Tuning a nanobody against a GIY-YIG nuclease family protein

The target is a GIY-YIG nuclease family protein from Rhodobacterales, or possibly one domain of it. The site is a helical surface together with a neighbouring strand and the loop between them, where hydrophobic side chains lie among charged ones.

The target sequence is: MIDKRTARAAYKEAPDRWVIYAARTGGQCWVGATPNLHAAENRLTFQLKMKSCTVPGMQTAHDGNLTVEALEELDATLGPLARQDAVKSLRAAWAERLGATAMTR

The starting binder is a 120-residue nanobody: QVQLQESGGGSVQAGGSLRLSCVASGSLSNIVFLDWYRQAPGKQRELVAGITRIDITTYGDFVKGRFTISRDNAKNTVYLQMDSLKPEDTAVYYCAATELTRSLEIERYWGHGTQVTVSS

Here is the predicted structure of the unmutated complex.
């Protein structure tokens, strides 16, 4: 019991660091946002391996390799609503300049 | 409103190096990313490199490790170190700054550009 609770607490205690990120596979690029880049990378890697990725076009493009990199860190002082507006603006801006698809989720 | 001034362009032989500088009017703290773009005659403007206010960098695929973007916040300056230059790098290089405004909208500002010419 203690090990499960301790592991969950340690995982959840990692500070939220909202970032805009790029995911690349098959020569194509997607831009998303997440409070935890490592968790997002792990989720995408697992979904692609299990052929269950719902990011438009990503499963089809997937070539066995996935790279994920942070592009921008959001202002930590933003409230939740302002953060969503900032994410929307920054995600679209990054997708446009990289010729990438904006991830809506 | 941000004003940008590029410098450091010029002519160089293939294999050579150049360092471009871009000085911004005012603090970089409101600028979410600083970029170098280039445009060759008859081609579309393309991203060369970008850097965020927390020093996360992005490069165009054609760079292949030859260029390095960096910045100096104390001087409100962003740099592009260009090594192993090739004739196909010949272009006008533009500095661009992207601001997330107080209304959470994106505003983009461009410099006038600096010519880079790589011969032979």
């Amino acid at each position: 019991m203690i090990d499960k609770r301790t592991a969950r607490a340690a995982y959840k205690e990692a500070p939220d660091r909202w970032v805009i990120y790029a995911a690349r596979t098959g020569g194509q690029c997607w831009v998303g946002a997440t409070p935890n880049l490592h968790a997002a990378e792990n989720r995408l890697t697992f979904q692609l391996k299990m052929k269950s990725c719902t990011v438009p076009g990503m499963q089809t493009a997937h070539d066995g390799n996935l790279t994920v990199e942070a592009l921008e860190e959001l202002d930590a002082t933003l409230g939740p609503l302002a953060r969503q507006d900032a994410v929307k603006s920054l995600r679209a801006a990054w997708a446009e300049r990289l010729g990438a698809t904006a991830m809506t989720r | 409103q941000v004003q940008l001034q590029e410098s450091g362009g010029g002519s160089v032989q293939a294999g050579g190096s150049l360092r471009l500088s871009c000085v911004a009017s005012g603090s970089l703290s409101n600028i979410v990313f600083l970029d170098w773009y280039r445009q060759a005659p008859g081609k579309q403007r393309e991203l060369v490199a970008g850097i965020t206010r927390i020093d996360i960098t992005t490069y165009g695929d054609f760079v292949k490790g030859r260029f390095t973007i960096s910045r100096d916040n104390a001087k409100n300056t962003v740099y592009l170190q260009m090594d192993s230059l090739k004739p196909e790098d010949t272009a006008v290089y533009y500095c661009a700054a992207t601001e997330l405004t107080r209304s959470l909208e994106i505003e983009r500002y461009w410099g006038h550009g600096t010519q880079v010419t790589v011969s032979s």

Numbering runs sequentially along each chain and follows no antibody scheme. Every structure and outcome here is computed, and none comes from an experiment.

In the starting model, the binder's CDR1 loop faces target Leu90, Trp94 and Arg97. CDR2 reaches the target strand from Ala70 to Glu73, and CDR3 lies along the helical stretch from Ala82 to Ala93. Each variant is built on and compared with the best design so far, called the reference.

L100I changes a CDR3 leucine that only grazes target Ala86, Ser89 and Leu90. When you put L100I into the binder, predicted affinity falls sharply, and the starting design remains the reference. The variant has no reliably modelled pose. Isoleucine branches closer to the backbone than leucine and may disturb the loop, though such light contacts do not explain so large a loss.

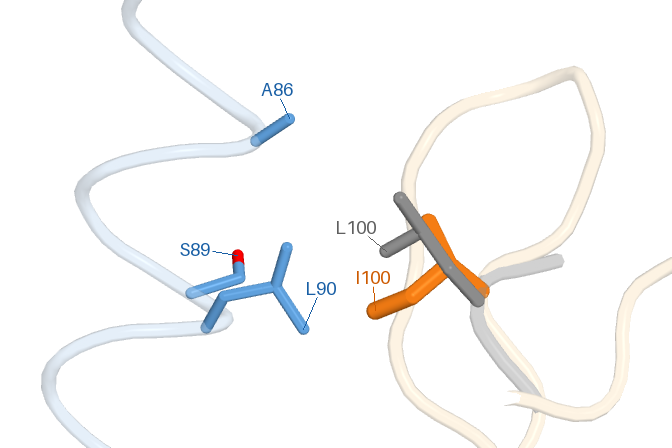
Binder mutation L100I beside target Ala86, Ser89 and Leu90, with the old side chain in gray, the new one in orange and target residues in blue. The close-ups each come from a single predicted structure, whose polar contacts are dashed; the text follows the consensus of the predictions, so the two can differ.

F33M replaces the CDR1 phenylalanine that rests against target Trp94 and Arg97. This mutation greatly weakens predicted affinity and is dropped. The binder can no longer be placed with confidence. Methionine is hydrophobic too, so the likely requirement is a flat, rigid ring, which suits both a tryptophan and the face of an arginine.

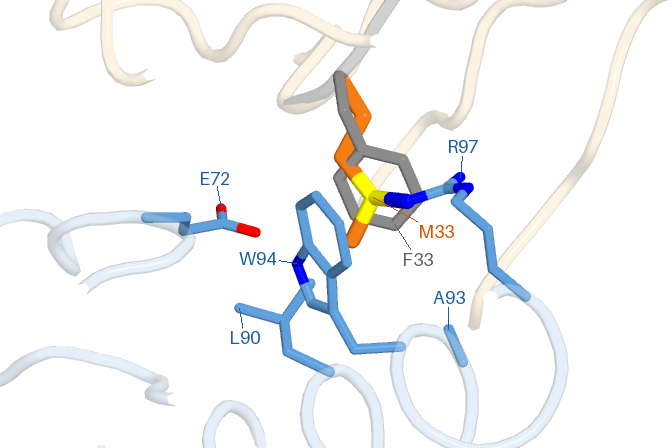
Binder mutation F33M with target Glu72, Leu90, Ala93, Trp94 and Arg97.

F33K swaps the same ring, next to target Trp94 and Arg97, for a lysine. The prediction marks it as strongly affinity-reducing, so binder Phe33 stays. Again no trustworthy pose emerges. Besides losing the ring, the binder would bring a positive charge near target Arg97, which probably adds repulsion.

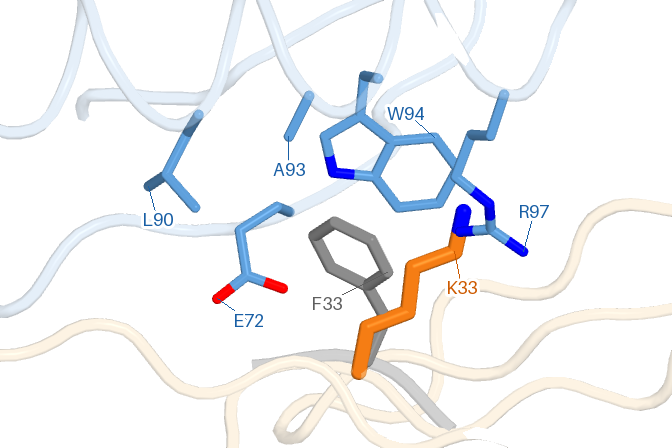
Binder mutation F33K, overlaid on the earlier design's pose, with target Glu72, Leu90, Ala93, Trp94 and Arg97.

L104F alters a CDR3 leucine that lies against target Ala82 and Asp85 and makes a backbone hydrogen bond to Ser89. The variant is predicted to engage the target more strongly than the reference does, and it becomes the new reference. Binder Phe104 keeps those contacts and also reaches target Leu78 and Ala86. The broader ring seems to cover a hydrophobic patch that leucine only partly spans.

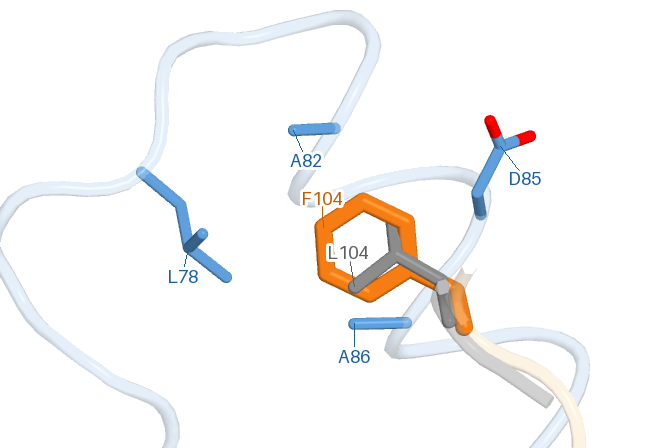
Binder mutation L104F with target Leu78, Ala82, Asp85 and Ala86.

G50L/R53K changes two CDR2 residues: Gly50, which just brushes target Arg97, and Arg53, which forms a salt bridge with target Glu72. The pair makes for a worse predicted binder and is not kept. Binder Leu50 meets target Trp94 and Arg97, while binder Ile54 and Leu100 pick up target Glu73 and Ala86, respectively. The new lysine, however, finds no steady partner. The lost salt bridge may outweigh the added packing, or the leucine may crowd the interface, and this variant cannot separate the two.

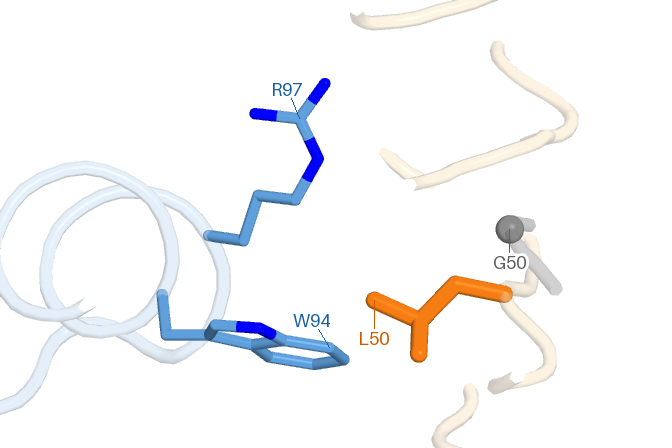
Binder mutation G50L with target Trp94 and Arg97.

T52R puts an arginine in place of the CDR2 threonine that leans on target Trp94. For predicted binding, T52R is severely detrimental, and the reference stands. No dependable pose remains to inspect, but a long, charged side chain plausibly has no room against the tryptophan.

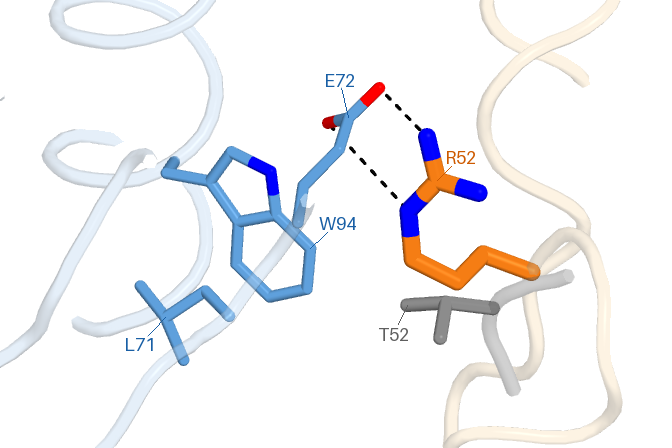
Binder mutation T52R with target Leu71, Glu72 and Trp94.

F33E returns to binder Phe33, which in the current reference touches target Ala93 as well as Trp94 and Arg97. With glutamate there, predicted affinity drops steeply, and the mutation is discarded. The model settles on no convincing complex. A negative charge might have paired with target Arg97, but with neutral, positive and negative replacements all faring badly, the missing ring is the likeliest cause.

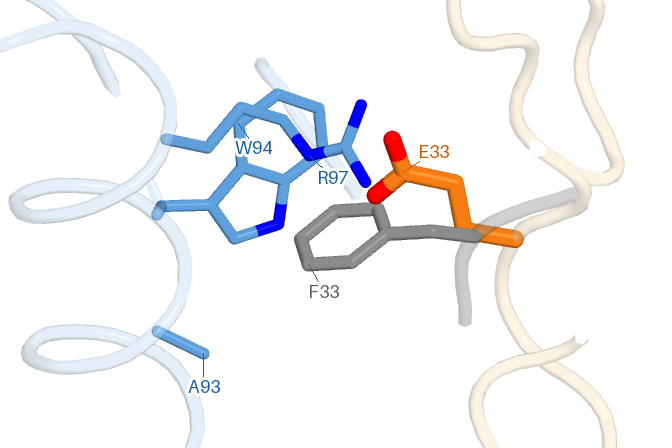
Binder mutation F33E, overlaid on the earlier design's pose, with target Ala93, Trp94 and Arg97.

G50D adds an acidic side chain to CDR2 where glycine makes only glancing contact with target Arg97. It weakens predicted affinity, so the glycine stays. Binder Asp50 does lie against target Arg97 and forms a salt bridge with it, so the contacts alone do not explain the result. Binder Asp35 already pairs with that arginine, and stripping water from a second acid may cost more than the bridge returns. The position may also simply lack room for a side chain.

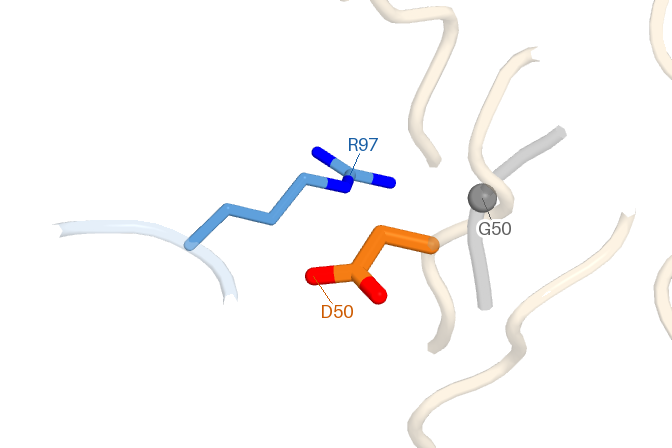
Binder mutation G50D with target Arg97.

V32I slightly enlarges the CDR1 valine that sits against target Leu90. It is computed to be about affinity-neutral, and the reference is unchanged. Binder Ile32 touches the same leucine and nothing new, so the extra carbon appears to be tolerated without adding anything useful.

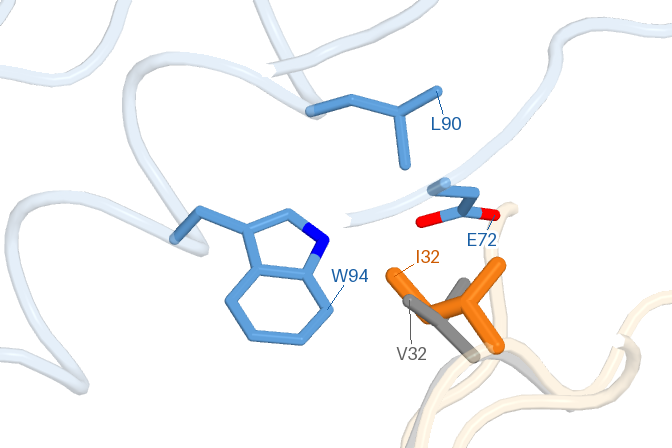
Binder mutation V32I with target Glu72, Leu90 and Trp94.

L100T/F104S makes two CDR3 residues smaller and polar. In the reference, binder Leu100 rests on target Leu90, while binder Phe104 covers target Leu78, Ala82, Asp85 and Ala86 and has its backbone hydrogen bond to Ser89. The variant is predicted to engage the target far less strongly and is set aside. Its pose is uncertain. Losing so much hydrophobic surface probably loosens CDR3 from the helix, although neither mutation can be blamed individually.

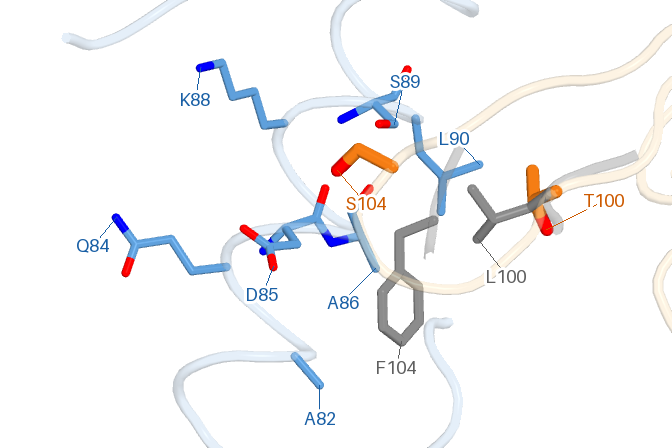
Binder mutations L100T/F104S, overlaid on the earlier design's pose, with target Ala82, Gln84, Asp85, Ala86, Lys88, Ser89 and Leu90.

V32F/I54L changes Val32 in CDR1, which contacts target Leu90, and Ile54 in CDR2, which now only skims target Leu71 and Glu72. Together they make for a better predicted binder, and both join L104F in the reference. Binder Phe32 touches target Glu72, Leu90 and Ala93, and binder Leu54 settles onto target Leu71 and Glu72. Binder Leu100 also gains target Ala86. The ring may fill space between helix and strand while the leucine fits the strand more closely, but the credit belongs to the pair.

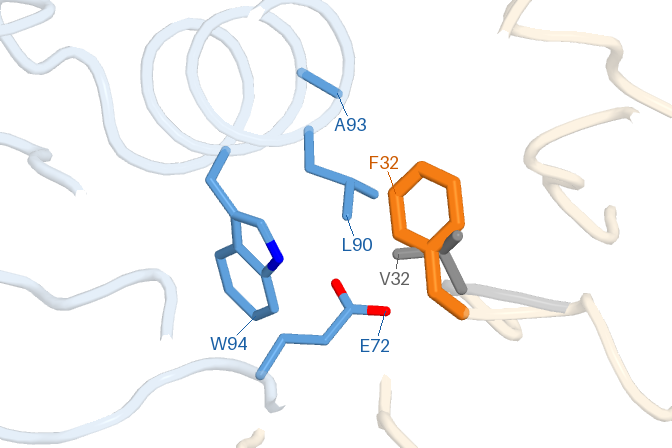
Binder mutation V32F with target Glu72, Leu90, Ala93 and Trp94.

I56T/I106F replaces Ile56 in CDR2, which lies on target Leu71 and Trp94, and Ile106 in CDR3, which lies on target Ser89. For modelled binding, the combination is highly detrimental, and both isoleucines stay. No reliable pose is found. Threonine may weaken a hydrophobic contact, phenylalanine may be too bulky against the helix, or both.

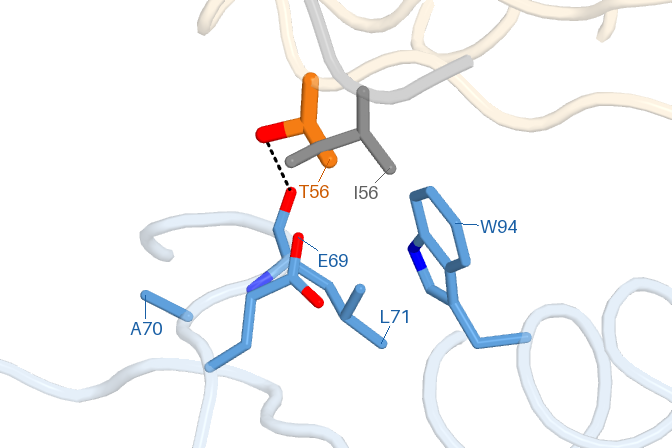
Binder mutation I56T with target Glu69, Ala70, Leu71 and Trp94.

T52G removes the CDR2 threonine side chain that presses on target Trp94. When you put T52G into the binder, predicted affinity rises sharply, and this variant becomes the reference. Binder Gly52 hardly meets the tryptophan, but its neighbours extend along the strand, with Leu54 gaining target Ala70 and Ile56 gaining target Glu69. Binder Phe32 lets go of target Glu72. The threonine may have been propping CDR2 away from the surface, which would also fit the poor showing of arginine here. A side chain can make a contact and still be in the way.

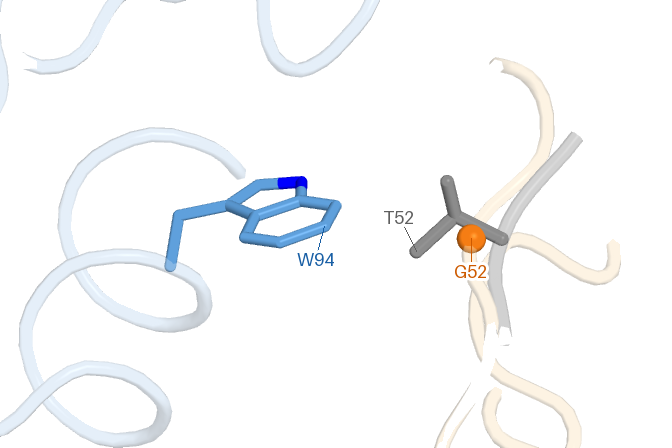
Binder mutation T52G with target Trp94, the old binder overlaid on the new pose.

L100Y puts a tyrosine in CDR3 where leucine now contacts target Ala86 and Leu90. The mutation lowers predicted affinity and is not carried forward. Binder Tyr100 keeps target Leu90 but loses Ala86. Taken with the isoleucine result, this suggests that the position depends on leucine's particular shape.

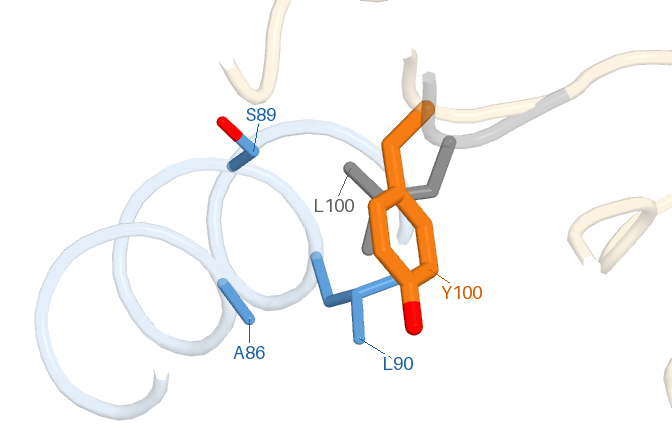
Binder mutation L100Y with target Ala86, Ser89 and Leu90.

F32Y/L54Y places tyrosines at binder Phe32, which touches target Leu90 and Ala93, and binder Leu54, which runs along target Ala70 to Glu73. The variant is expected to engage the target less strongly than the reference, which is retained. Binder Tyr32 contacts target Leu90 and Glu72, hydrogen bonding to the latter, but binder Tyr54 holds no stable contact and the pose shifts. Binder Asp35 now packs against target Arg97, binder Tyr37 hydrogen bonds to that arginine's backbone, and binder Ile106 reaches target Ala93. Meanwhile binder Leu47 leaves target Arg97, and binder Ile56 leaves target Glu69 and Leu71. The loosened hold on the strand probably outweighs the new bonds, though either tyrosine could be responsible.

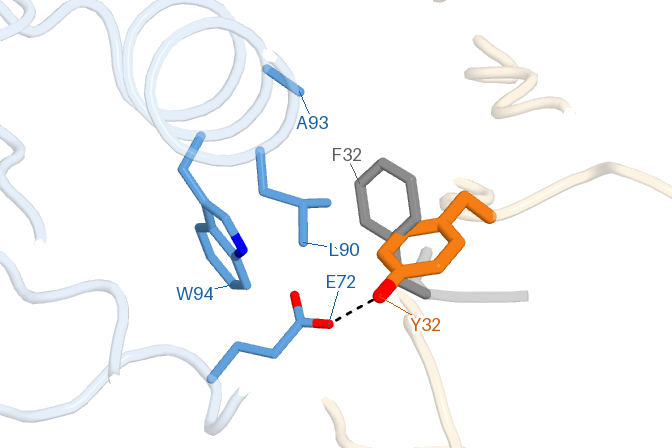
Binder mutation F32Y with target Glu72, Leu90, Ala93 and Trp94.

I106L moves the branch point of the CDR3 isoleucine that rests on target Ser89. It comes out as affinity-reducing in the prediction, so the isoleucine stays. Binder Leu106 only grazes target Ser89 and Ala93. Binder Arg53 touches target Glu72 but loses its salt bridge, binder Phe32 trades target Ala93 for Glu72, and binder Leu47 loses target Arg97. A small change in shape seems to spread across the interface.

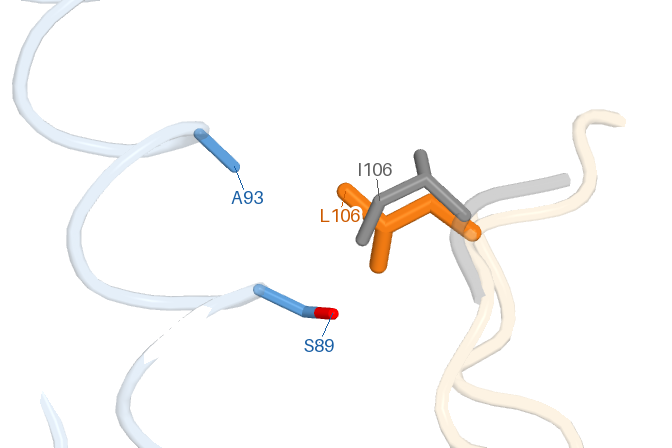
Binder mutation I106L with target Ser89 and Ala93.

The best design overall carries V32F/T52G/I54L/L104F. It is predicted to bind far better than the starting nanobody, and its interface is modelled with confidence.

Its sequence is: QVQLQESGGGSVQAGGSLRLSCVASGSLSNIFFLDWYRQAPGKQRELVAGIGRLDITTYGDFVKGRFTISRDNAKNTVYLQMDSLKPEDTAVYYCAATELTRSFEIERYWGHGTQVTVSS

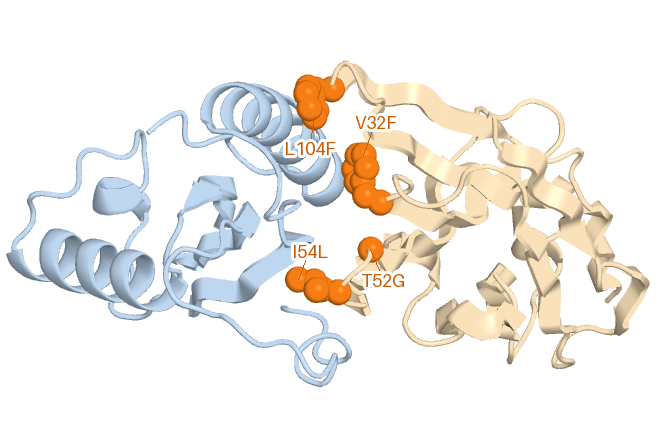
The whole final complex, with the target in pale blue, the binder in pale orange and the side chains that differ from the start as orange spheres.

The predictions favor a binder that covers both the helical surface and the strand with well-fitted hydrophobic side chains. On the helical side, that means an aromatic ring at binder position 33 against target Ala93, Trp94 and Arg97, and another at position 104 over target Leu78, Ala82, Asp85 and Ala86. Leucine is preferred at binder position 100 and isoleucine at 106, where even swapping one isomer for the other is costly. Binder Phe32 and Leu54 are favored as a pair, the first on the helix and the second on the strand beside binder Ile56.

In CDR2, the predictions favor glycine at positions 50 and 52, apparently so that the loop can lie close to the target. The best model also keeps two salt bridges, binder Asp35 to target Arg97 and binder Arg53 to target Glu72, though neither is tested alone, and binder Leu47 and Thr58 rest against target Arg97. The changes to avoid are new charges near target Trp94 and Arg97, extra bulk at binder positions 50, 52 and 100, and probably small polar residues in place of hydrophobic contacts. In these models, an added salt bridge or hydrogen bond is no guarantee of stronger binding.